Single substitutions in a nanobody directed at a nucleotidyl transferase domain

The binder covers a surface formed by a helical stretch near the N terminus of the target, together with neighbouring strand and loop residues. The target is a polymerase nucleotidyl transferase domain-containing protein from Actinomycetes, and the binder is a 125-residue nanobody. All structures and outcomes here are computational predictions, not experimental measurements.

Target sequence: MSGPEQPGRPSPRRIAEVDAFVQRIARWAADRADIVGLLLVGSFARDTAGPDSDVDIVLLTTDEPRYLDGAWAVDLRLGRLVRTRSWGPITELRYATASGLEVEMGIGSPGWAATDPVDPGTHRVVTDGARVLHDPAGMLAELLAACHAEGRRRT

Starting nanobody sequence: QVQLVESGGGVVQTGDSLMLSCTVSGHNFSTSSMGWFRQTPRKQREFVAAIMGLTGRTIYGNSVKGRFTVSRDNAKNMVYLRMNSLKPEDTAVYFCAVWDESGEDPSVETDYAYWGQGTQVTVSS

Modelled complex:
């Protein structure tokens, strides 16, 4: 191993840190029956992340109130809650971890992933780049398939 | 029990391409991060490439960047290393390895838990 990190890309250690976090949240979600989907979105899903990029995750749950106060995040070692904001049907919680990595958790209901019809905002998020992390009932797989089929109609 | 078996090595000419495969048996392959290392006589193992388990991000050693591509097929429990524009300096035994979930740096060999037996690649001038 030699040479410096490439400018404009995360370090190997940051890349591994993000994957470890994503694996931790996926394992945590698998033990919670109310969590029906986890989706990685944003620059890490598109492979366009830079050294300062945050991690963006959509968490779909049948019990949104459980996640809106941020207390649940201790189990995931997300660090300090920096802000909460509404973003259409999603409540976005932003955390700053001890390493300086920032994580945005978008909390929404299963309806966010509906395919009859697909919401235009959801379609945009998915087609910009998304990776399924947890999908026990196949709901996100159906959403991704629906978004790709619709995309071929556009000019 | 995790077992790794590399294949696809052989003797090729400078400028040729070659694809190595690693078959992985174990319960967590689809979420396991994987690495490729190589070793020549009288040198420590050199990091070649890694692919992360869930994010799918890839990392390359500087000597192979732009020439080698790591990929995976979770349905087949396989990880691949496509090697293009091969040089005599690429001659080595190539090993695949499974990331240690407590590891911090994918380029550091001691952060990997399980190793294959290796496959020889020889590049003639």
């Amino acid at each position: 191993m030699s040479g410096p990190e490439q400018p404009g890309r995360p370090s190997p250690r940051r890349i591994a840190e993000v994957d470890a976090f994503v694996q931790r949240i996926a394992r945590w979600a698998a033990d919670r029956a109310d969590i029906v989907g986890l989706l990685l979105v944003g620059s890490f899903a598109r492979d366009t992340a830079g050294p300062d990029s945050d991690v963006d995750i959509v968490l779909l749950t049948t019990d949104e109130p459980r996640y809106l106060d941020g207390a649940w995040a201790v189990d995931l070692r997300l660090g300090r809650l920096v802000r909460t904001r509404s973003w259409g049907p999603i409540t976005e919680l932003r955390y700053a971890t001890a390493s300086g990595l920032e994580v945005e958790m978008g909390i929404g209901s299963p309806g966010w992933a509906a395919t009859d019809p697909v919401d235009p905002g959801t379609h945009r998020v998915v087609t910009d780049g998304a990776r399924v992390l947890h999908d026990p009932a196949g709901m996100l797989a159906e959403l991704l398939a629906a978004c790709h089929a619709e995309g071929r109609r556009r000019t | 029990q995790v077992q790794l078996v590399e294949s696809g090595g052989g003797v090729v000419q400078t400028g040729d391409s070659l694809m190595l495969s690693c078959t992985v048996s174990g319960h967590n392959f689809s979420t396991s991060s994987m690495g490729w290392f190589r070793q020549t006589p009288r040198k420590q193992r050199e990091f070649v490439a890694a692919i992360m388990g869930l994010t799918g991000r890839t990392i390359y050693g500087n000597s192979v960047k732009g020439r080698f591509t790591v990929s995976r097929d979770n349905a087949k429990n396989m990880v691949y290393l496509r090697m293009n524009s091969l040089k005599p300096e690429d001659t080595a035994v190539y090993f695949c390895a499974v990331w240690d979930e407590s590891g911090e740096d994918p380029s550091v060999e001691t952060d990997y838990a399980y190793w294959g037996q290796g496959t020889q690649v020889t590049v003639s001038s």

Residues are numbered sequentially along each chain, without an antibody numbering scheme. In the starting model, the binder's CDR2 loop lies along target Ile15, Asp19 and Val22 and extends to Asp47 and Arg131. CDR3 meets target Pro12, Arg13 and Ala16, while CDR1 reaches Asp19 and Gln23. Each candidate carries one substitution and is compared with the parent, meaning the best design up to that point.

The first candidate changes threonine 58 to tyrosine in CDR2, where the threonine makes only marginal contact with target Ile15. It scores far below the parent and is discarded. The model cannot place this binder reliably, so no new contacts can be assigned. The aromatic ring may be too bulky here, although the threonine's sparse contacts do not explain a loss of this size.

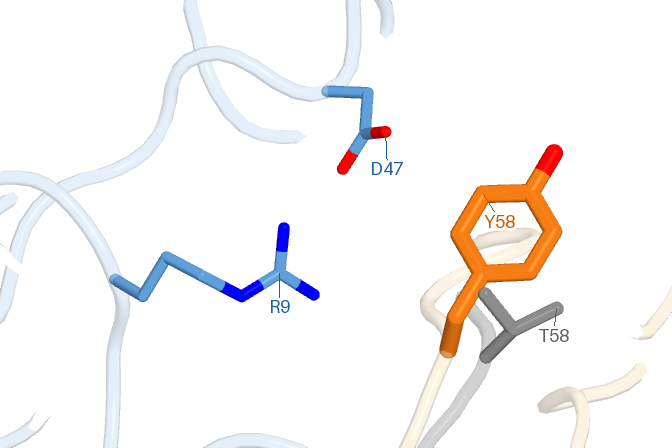
Threonine 58 to tyrosine near target Arg9 and Asp47, with the old side chain in gray, the new one in orange and target residues in blue. Dashes in these pictures mark polar contacts in a single prediction; only those that persist from model to model count as bonds in the text.

Glycine 53, also in CDR2, forms a backbone hydrogen bond to target Asp19. With the substitution of glycine 53 to lysine, predicted binding is greatly reduced, and no dependable binding arrangement emerges. A lysine might be expected to pair with the aspartate, but glycine needs almost no room and allows backbone angles that other residues resist. Either property could be what lets the loop approach Asp19.

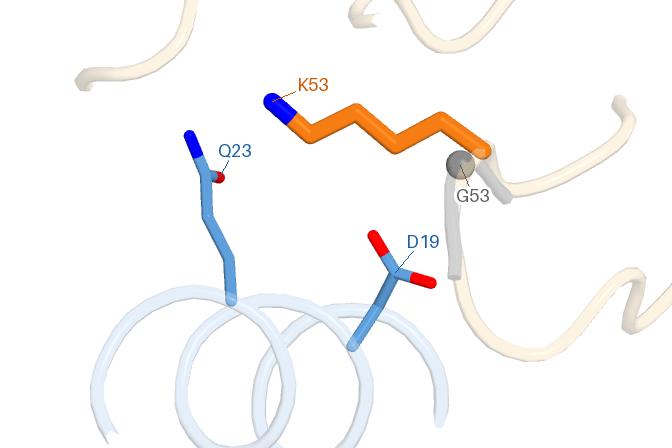
Glycine 53 to lysine, shown with target Asp19 and Gln23.

The next substitution is arginine 57 to tyrosine, at a CDR2 position where the arginine rests against target Ile15 and Asp47 and forms a salt bridge with the latter. The modelled interface improves greatly, and this candidate becomes the parent. Tyr57 lies against target Arg9, Ile15, Phe44 and Asp47, with hydrogen bonds to Asp47 and the backbone of Ala49. Binder Thr58 gains a backbone hydrogen bond to Arg9, while binder Met52 loses contact with Ala16. The salt bridge is evidently dispensable in the model. A neutral residue may suit this site because the site holds charges of both signs, and removing the arginine could let the loop approach Arg9.

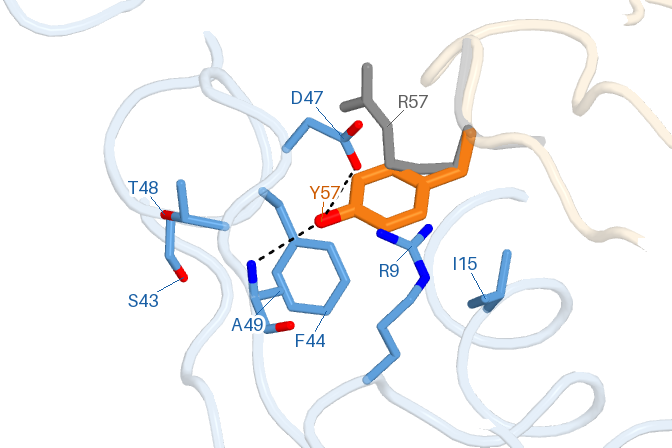
Arginine 57 to tyrosine among target Arg9, Ile15, Phe44, Asp47 and Ala49.

In CDR3, proline 106 sits against target Pro12 and Ala16. Changing proline 106 to valine leaves predicted binding essentially unchanged, so the proline stays. The valine keeps both contacts, reaches Ile15 and forms a backbone-to-backbone hydrogen bond with Pro12, which proline cannot donate. Binder Glu101 also pairs with target Arg27, Asp105 touches Pro12, and the Leu54 backbone bonds to Arg131. However, binder Leu54 and Thr55 lose their backbone hydrogen bonds to Asp19, and Leu54 leaves Leu133. These gains and losses plausibly cancel.

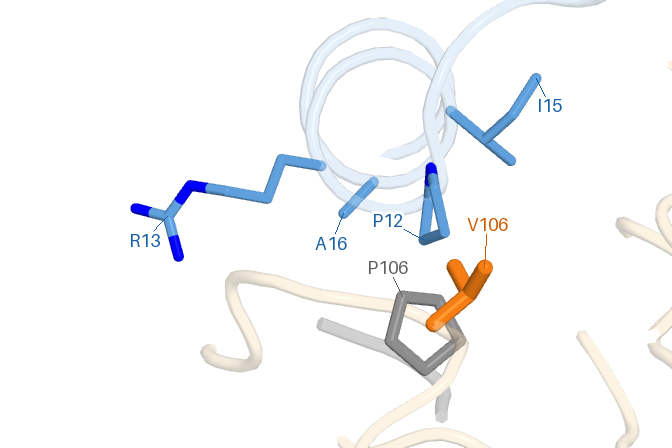
Proline 106 to valine beside target Pro12, Arg13, Ile15 and Ala16.

The adjacent CDR3 substitution, serine 107 to asparagine, replaces a residue that only grazes target Gly3 and Pro4. The candidate ranks about level with the parent and is not carried forward. The asparagine brushes target Pro12 instead, and binder Tyr57 adds a hydrogen bond to the backbone of target Thr48. Position 107 appears too peripheral for an exchange of small polar residues to matter.

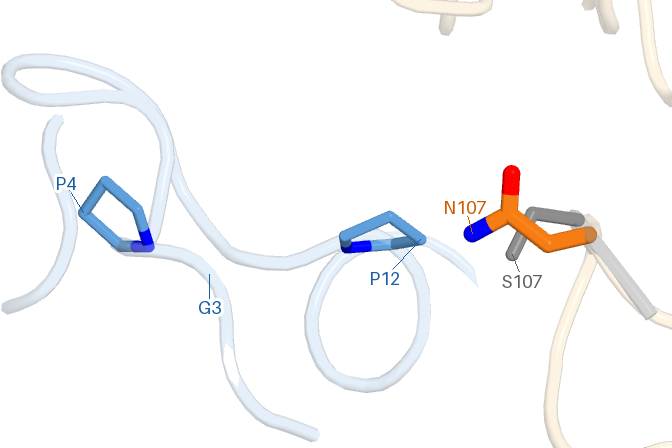
Serine 107 to asparagine, shown with target Gly3, Pro4 and Pro12.

Back in CDR2, methionine 52 lies across target Ile15 and Asp19. The candidate changing methionine 52 to histidine ranks far lower and is dropped. The binder adopts a different pose, in which His52 contacts target Trp87, Ile90 and Glu92 and hydrogen bonds to Glu92. These contacts reflect a displaced binder and do not add to the original interface. A flexible, nonpolar methionine probably fits against the helix in a way that a rigid, polar ring cannot.

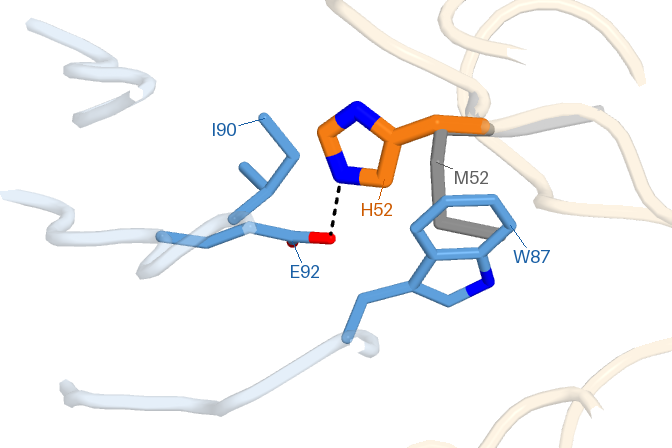
Methionine 52 to histidine in superimposed binders, with target Trp87, Ile90 and Glu92.

Glutamate 104 to aspartate shortens a CDR3 side chain that, in the parent model, is only loosely in touch with target Arg13 and Ala16. The candidate scores about the same, and glutamate is retained. Asp104 lies against Arg13 and forms a salt bridge with it. The glutamate makes that same pairing in the starting model, which suggests that either acid can serve and that the pairing forms and breaks easily.

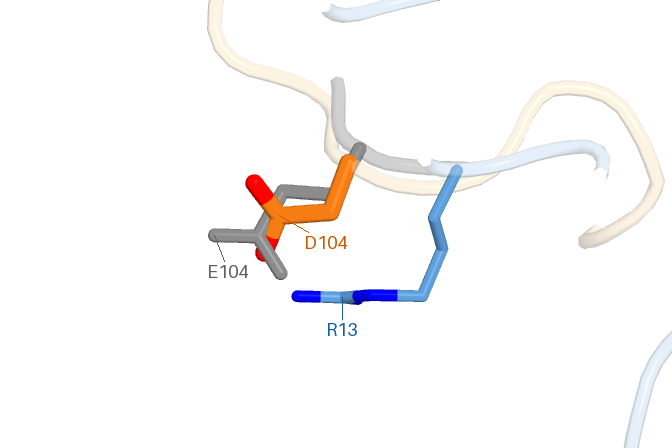
Glutamate 104 to aspartate next to target Arg13.

Isoleucine 59 in CDR2 makes nonpolar contact with target Pro12 and Ile15. On changing isoleucine 59 to lysine, the modelled interface deteriorates sharply, and the parent stands. The placement of the binder becomes too uncertain to interpret. The likely cause is the exchange of a branched hydrocarbon for a charged side chain, which is costly to take out of water and finds no partner in these two nonpolar target residues.

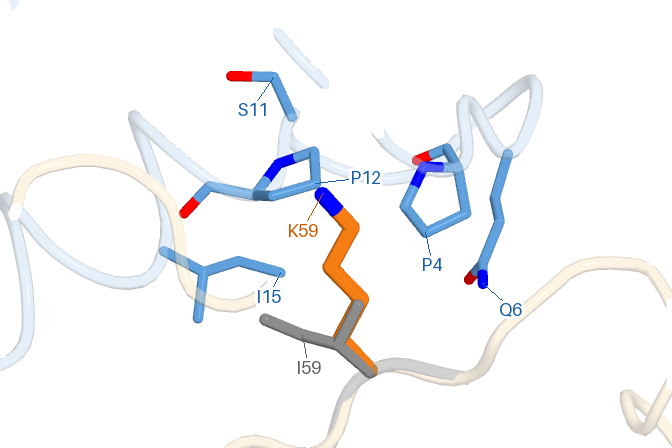
Isoleucine 59 to lysine, overlaid on the parent's pose, with target Pro4, Gln6, Ser11, Pro12 and Ile15.

Threonine 55 to lysine alters a CDR2 residue that rests against target Asp19 and Val22. Its hydroxyl hydrogen bonds to Asp19, and its backbone bonds to Asp19 and Arg131. This candidate scores far below the parent, yields no reliable pose and is set aside. Lysine is probably too long for a position held so close to the target. It also lacks the hydroxyl and would bring a positive charge near Arg131.

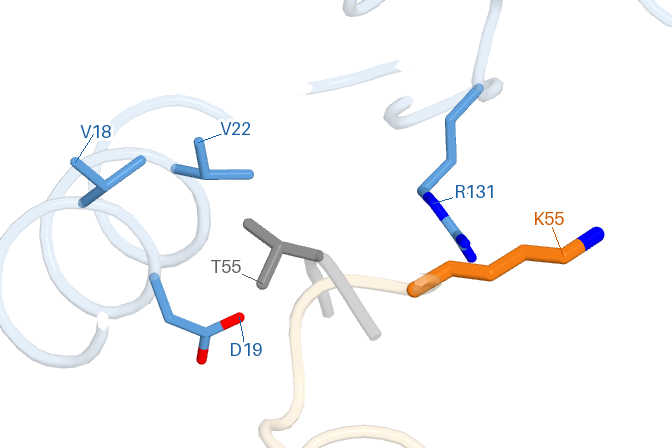
Threonine 55 to lysine, overlaid on the parent's pose, with target Val18, Asp19, Val22 and Arg131.

Tyrosine 57 to serine removes the ring that contacts target Arg9, Ile15, Phe44 and Asp47, along with the hydroxyl's reach toward Asp47 and the Ala49 backbone. Predicted binding is improved, and the serine candidate becomes the parent. Ser57 itself only skims Ile15, Phe44 and Asp47, but binder Thr55 gains contact with Val18 and binder Thr58 gains a hydrogen bond to Asp47. The small residue may allow its neighbours to settle closer to the target. The earlier gain with tyrosine may therefore owe more to removing arginine than to adding a ring.

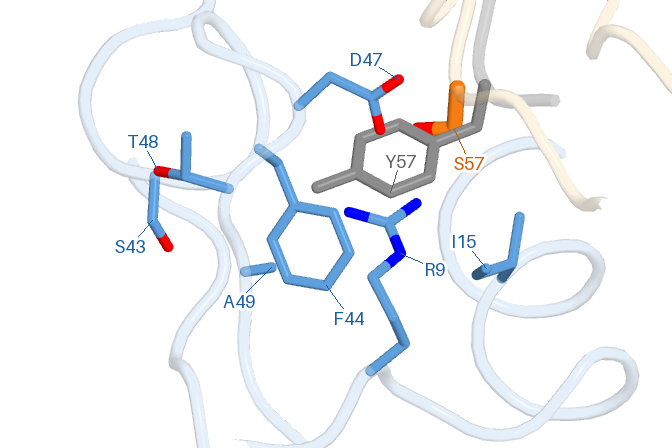
Tyrosine 57 to serine among target Arg9, Ile15, Phe44, Asp47 and Ala49.

In this parent, threonine 55 is surrounded by target Val18, Asp19, Val22 and Leu40 and keeps its hydrogen bonds to Asp19 and Arg131. The substitution of threonine 55 to tryptophan ranks far lower and is not kept. The model finds no convincing placement for the binder. Although the surroundings are largely nonpolar, an indole ring probably exceeds the available space, and it cannot reproduce the short hydroxyl contact with Asp19.

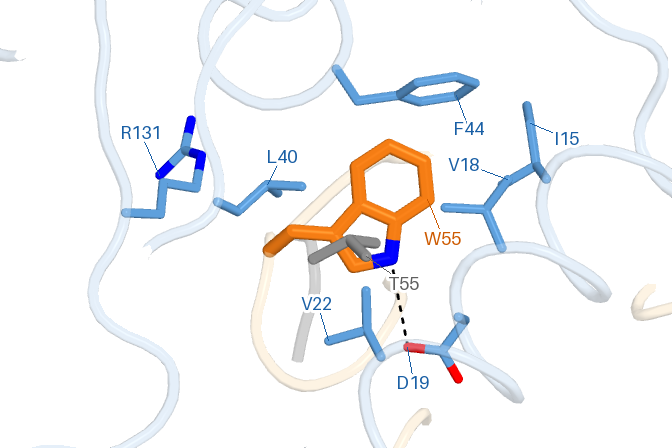
Threonine 55 to tryptophan among target Val18, Asp19, Val22, Leu40 and Arg131.

Serine 57 to aspartate introduces an acid where the serine lightly touches target Ile15, Phe44 and Asp47. The modelled interface deteriorates markedly, so serine remains. The new carboxylate sits close to that of Asp47, making charge repulsion the likely cause. A position that contributes little contact can thus still be very sensitive to what occupies it.

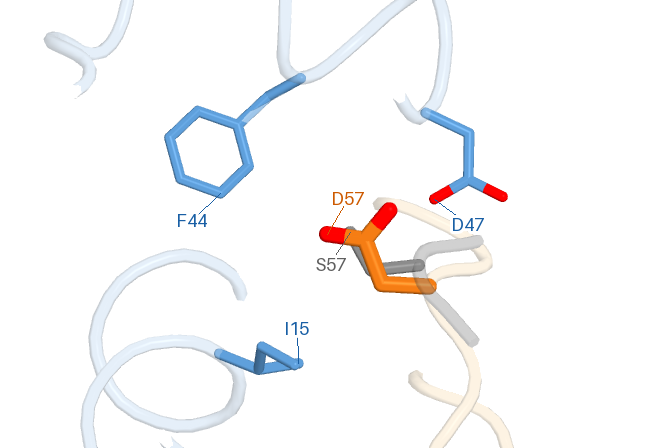
Serine 57 to aspartate beside target Ile15, Phe44 and Asp47.

Another candidate changes threonine 55 to arginine, replacing the side chain that nestles among target Val18, Val22 and Leu40 and bonds to Asp19. Predicted binding is greatly reduced, and the parent is retained. Again, the binder cannot be positioned with confidence. Lysine, tryptophan and arginine are all much larger than threonine, so crowding and loss of the hydroxyl offer a common explanation, whatever the charge.

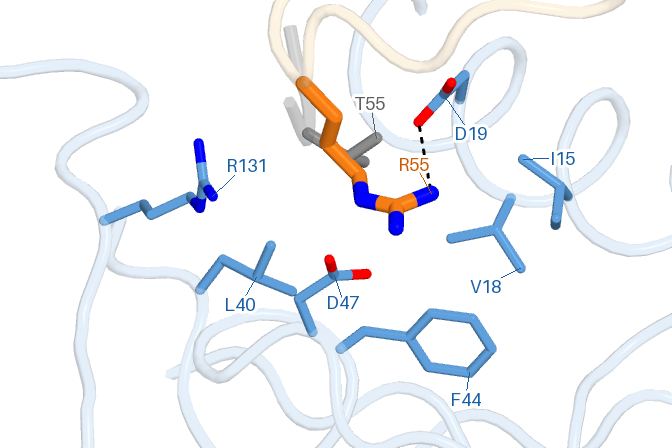
Threonine 55 to arginine, shown with target Val18, Asp19, Leu40, Asp47 and Arg131.

Tryptophan 99 in CDR3 contacts target Ala16. With tryptophan 99 changed to leucine, the candidate ranks about level with the parent, which keeps its tryptophan. The leucine makes no consistent contact with the target, and binder Asp105 loses its salt bridge to Arg13. Neither interaction appears to contribute much in this model.

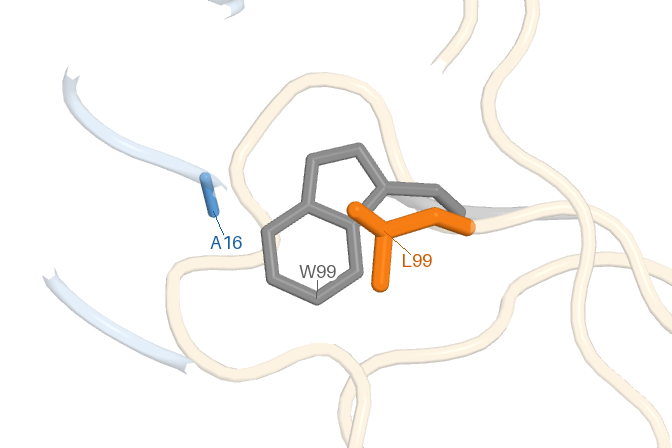
Tryptophan 99 to leucine near target Ala16.

Serine 57 to glutamate places a longer acid at the site of the serine's slight contacts with target Ile15, Phe44 and Asp47. The candidate scores far below the parent and is discarded. Glu57 forms a salt bridge with target Arg9 and lies against Ile15 and Phe44, but it also comes close to Asp47. Binder Thr58 loses its hydrogen bond to Asp47, and Thr55 loses contact with Leu40. As with aspartate, repulsion from Asp47 is the probable cause, and here it seems to outweigh a new salt bridge.

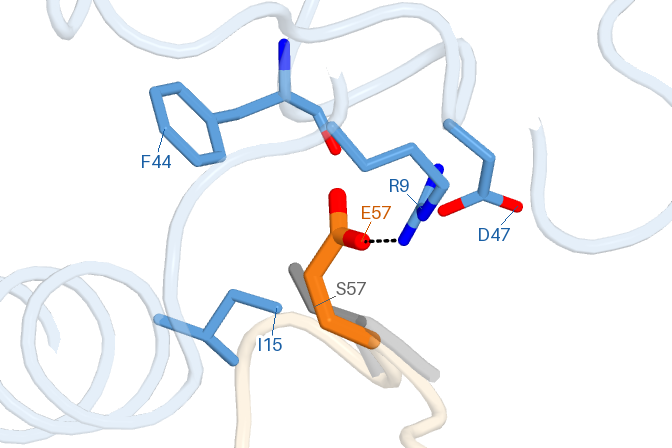
Serine 57 to glutamate among target Arg9, Ile15, Phe44 and Asp47.

The best design overall differs from the start only by arginine 57 to serine, reached by way of tyrosine. It ranks far higher than the starting nanobody, and its interface is predicted with confidence.

Final nanobody sequence: QVQLVESGGGVVQTGDSLMLSCTVSGHNFSTSSMGWFRQTPRKQREFVAAIMGLTGSTIYGNSVKGRFTVSRDNAKNMVYLRMNSLKPEDTAVYFCAVWDESGEDPSVETDYAYWGQGTQVTVSS

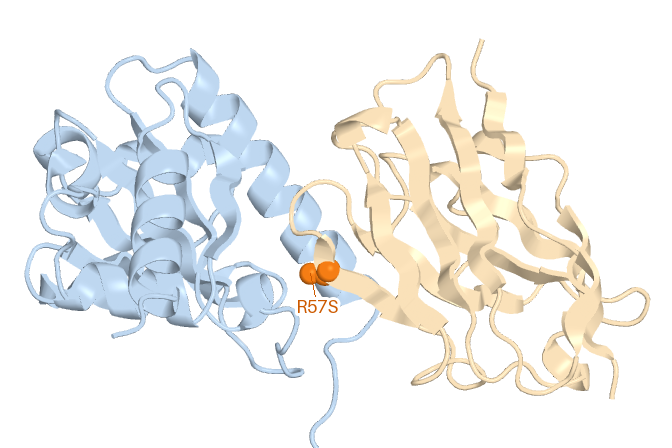
The whole final complex, with the target in pale blue, the binder in pale orange and the side chain that differs from the start as orange spheres.

The predictions favor a binder whose CDR2 fits closely against this surface. Thr55 supplies a compact, hydroxyl-bearing side chain among target Val18, Val22 and Leu40, with hydrogen bonds to Asp19 and, through its backbone, Arg131. Position 53 favors glycine over lysine, and nonpolar Met52 and Ile59 cover the patch around target Pro12 and Ile15. Leu54, which is never varied, adds contact with target Val22, Gln23 and Leu133. Position 57 does best with a small neutral residue, alongside a Thr58 that bonds to target Arg9 and Asp47.

CDR3 provides acids facing target Arg13 and nonpolar contact with Pro12 and Ala16, and it tolerates the substitutions tested at positions 99, 104, 106 and 107 without predicted gain. The models argue against large side chains at 53, 55 and 58, polar or charged replacements at 52 and 59, and charged residues at 57, especially acids, even where a salt bridge is available.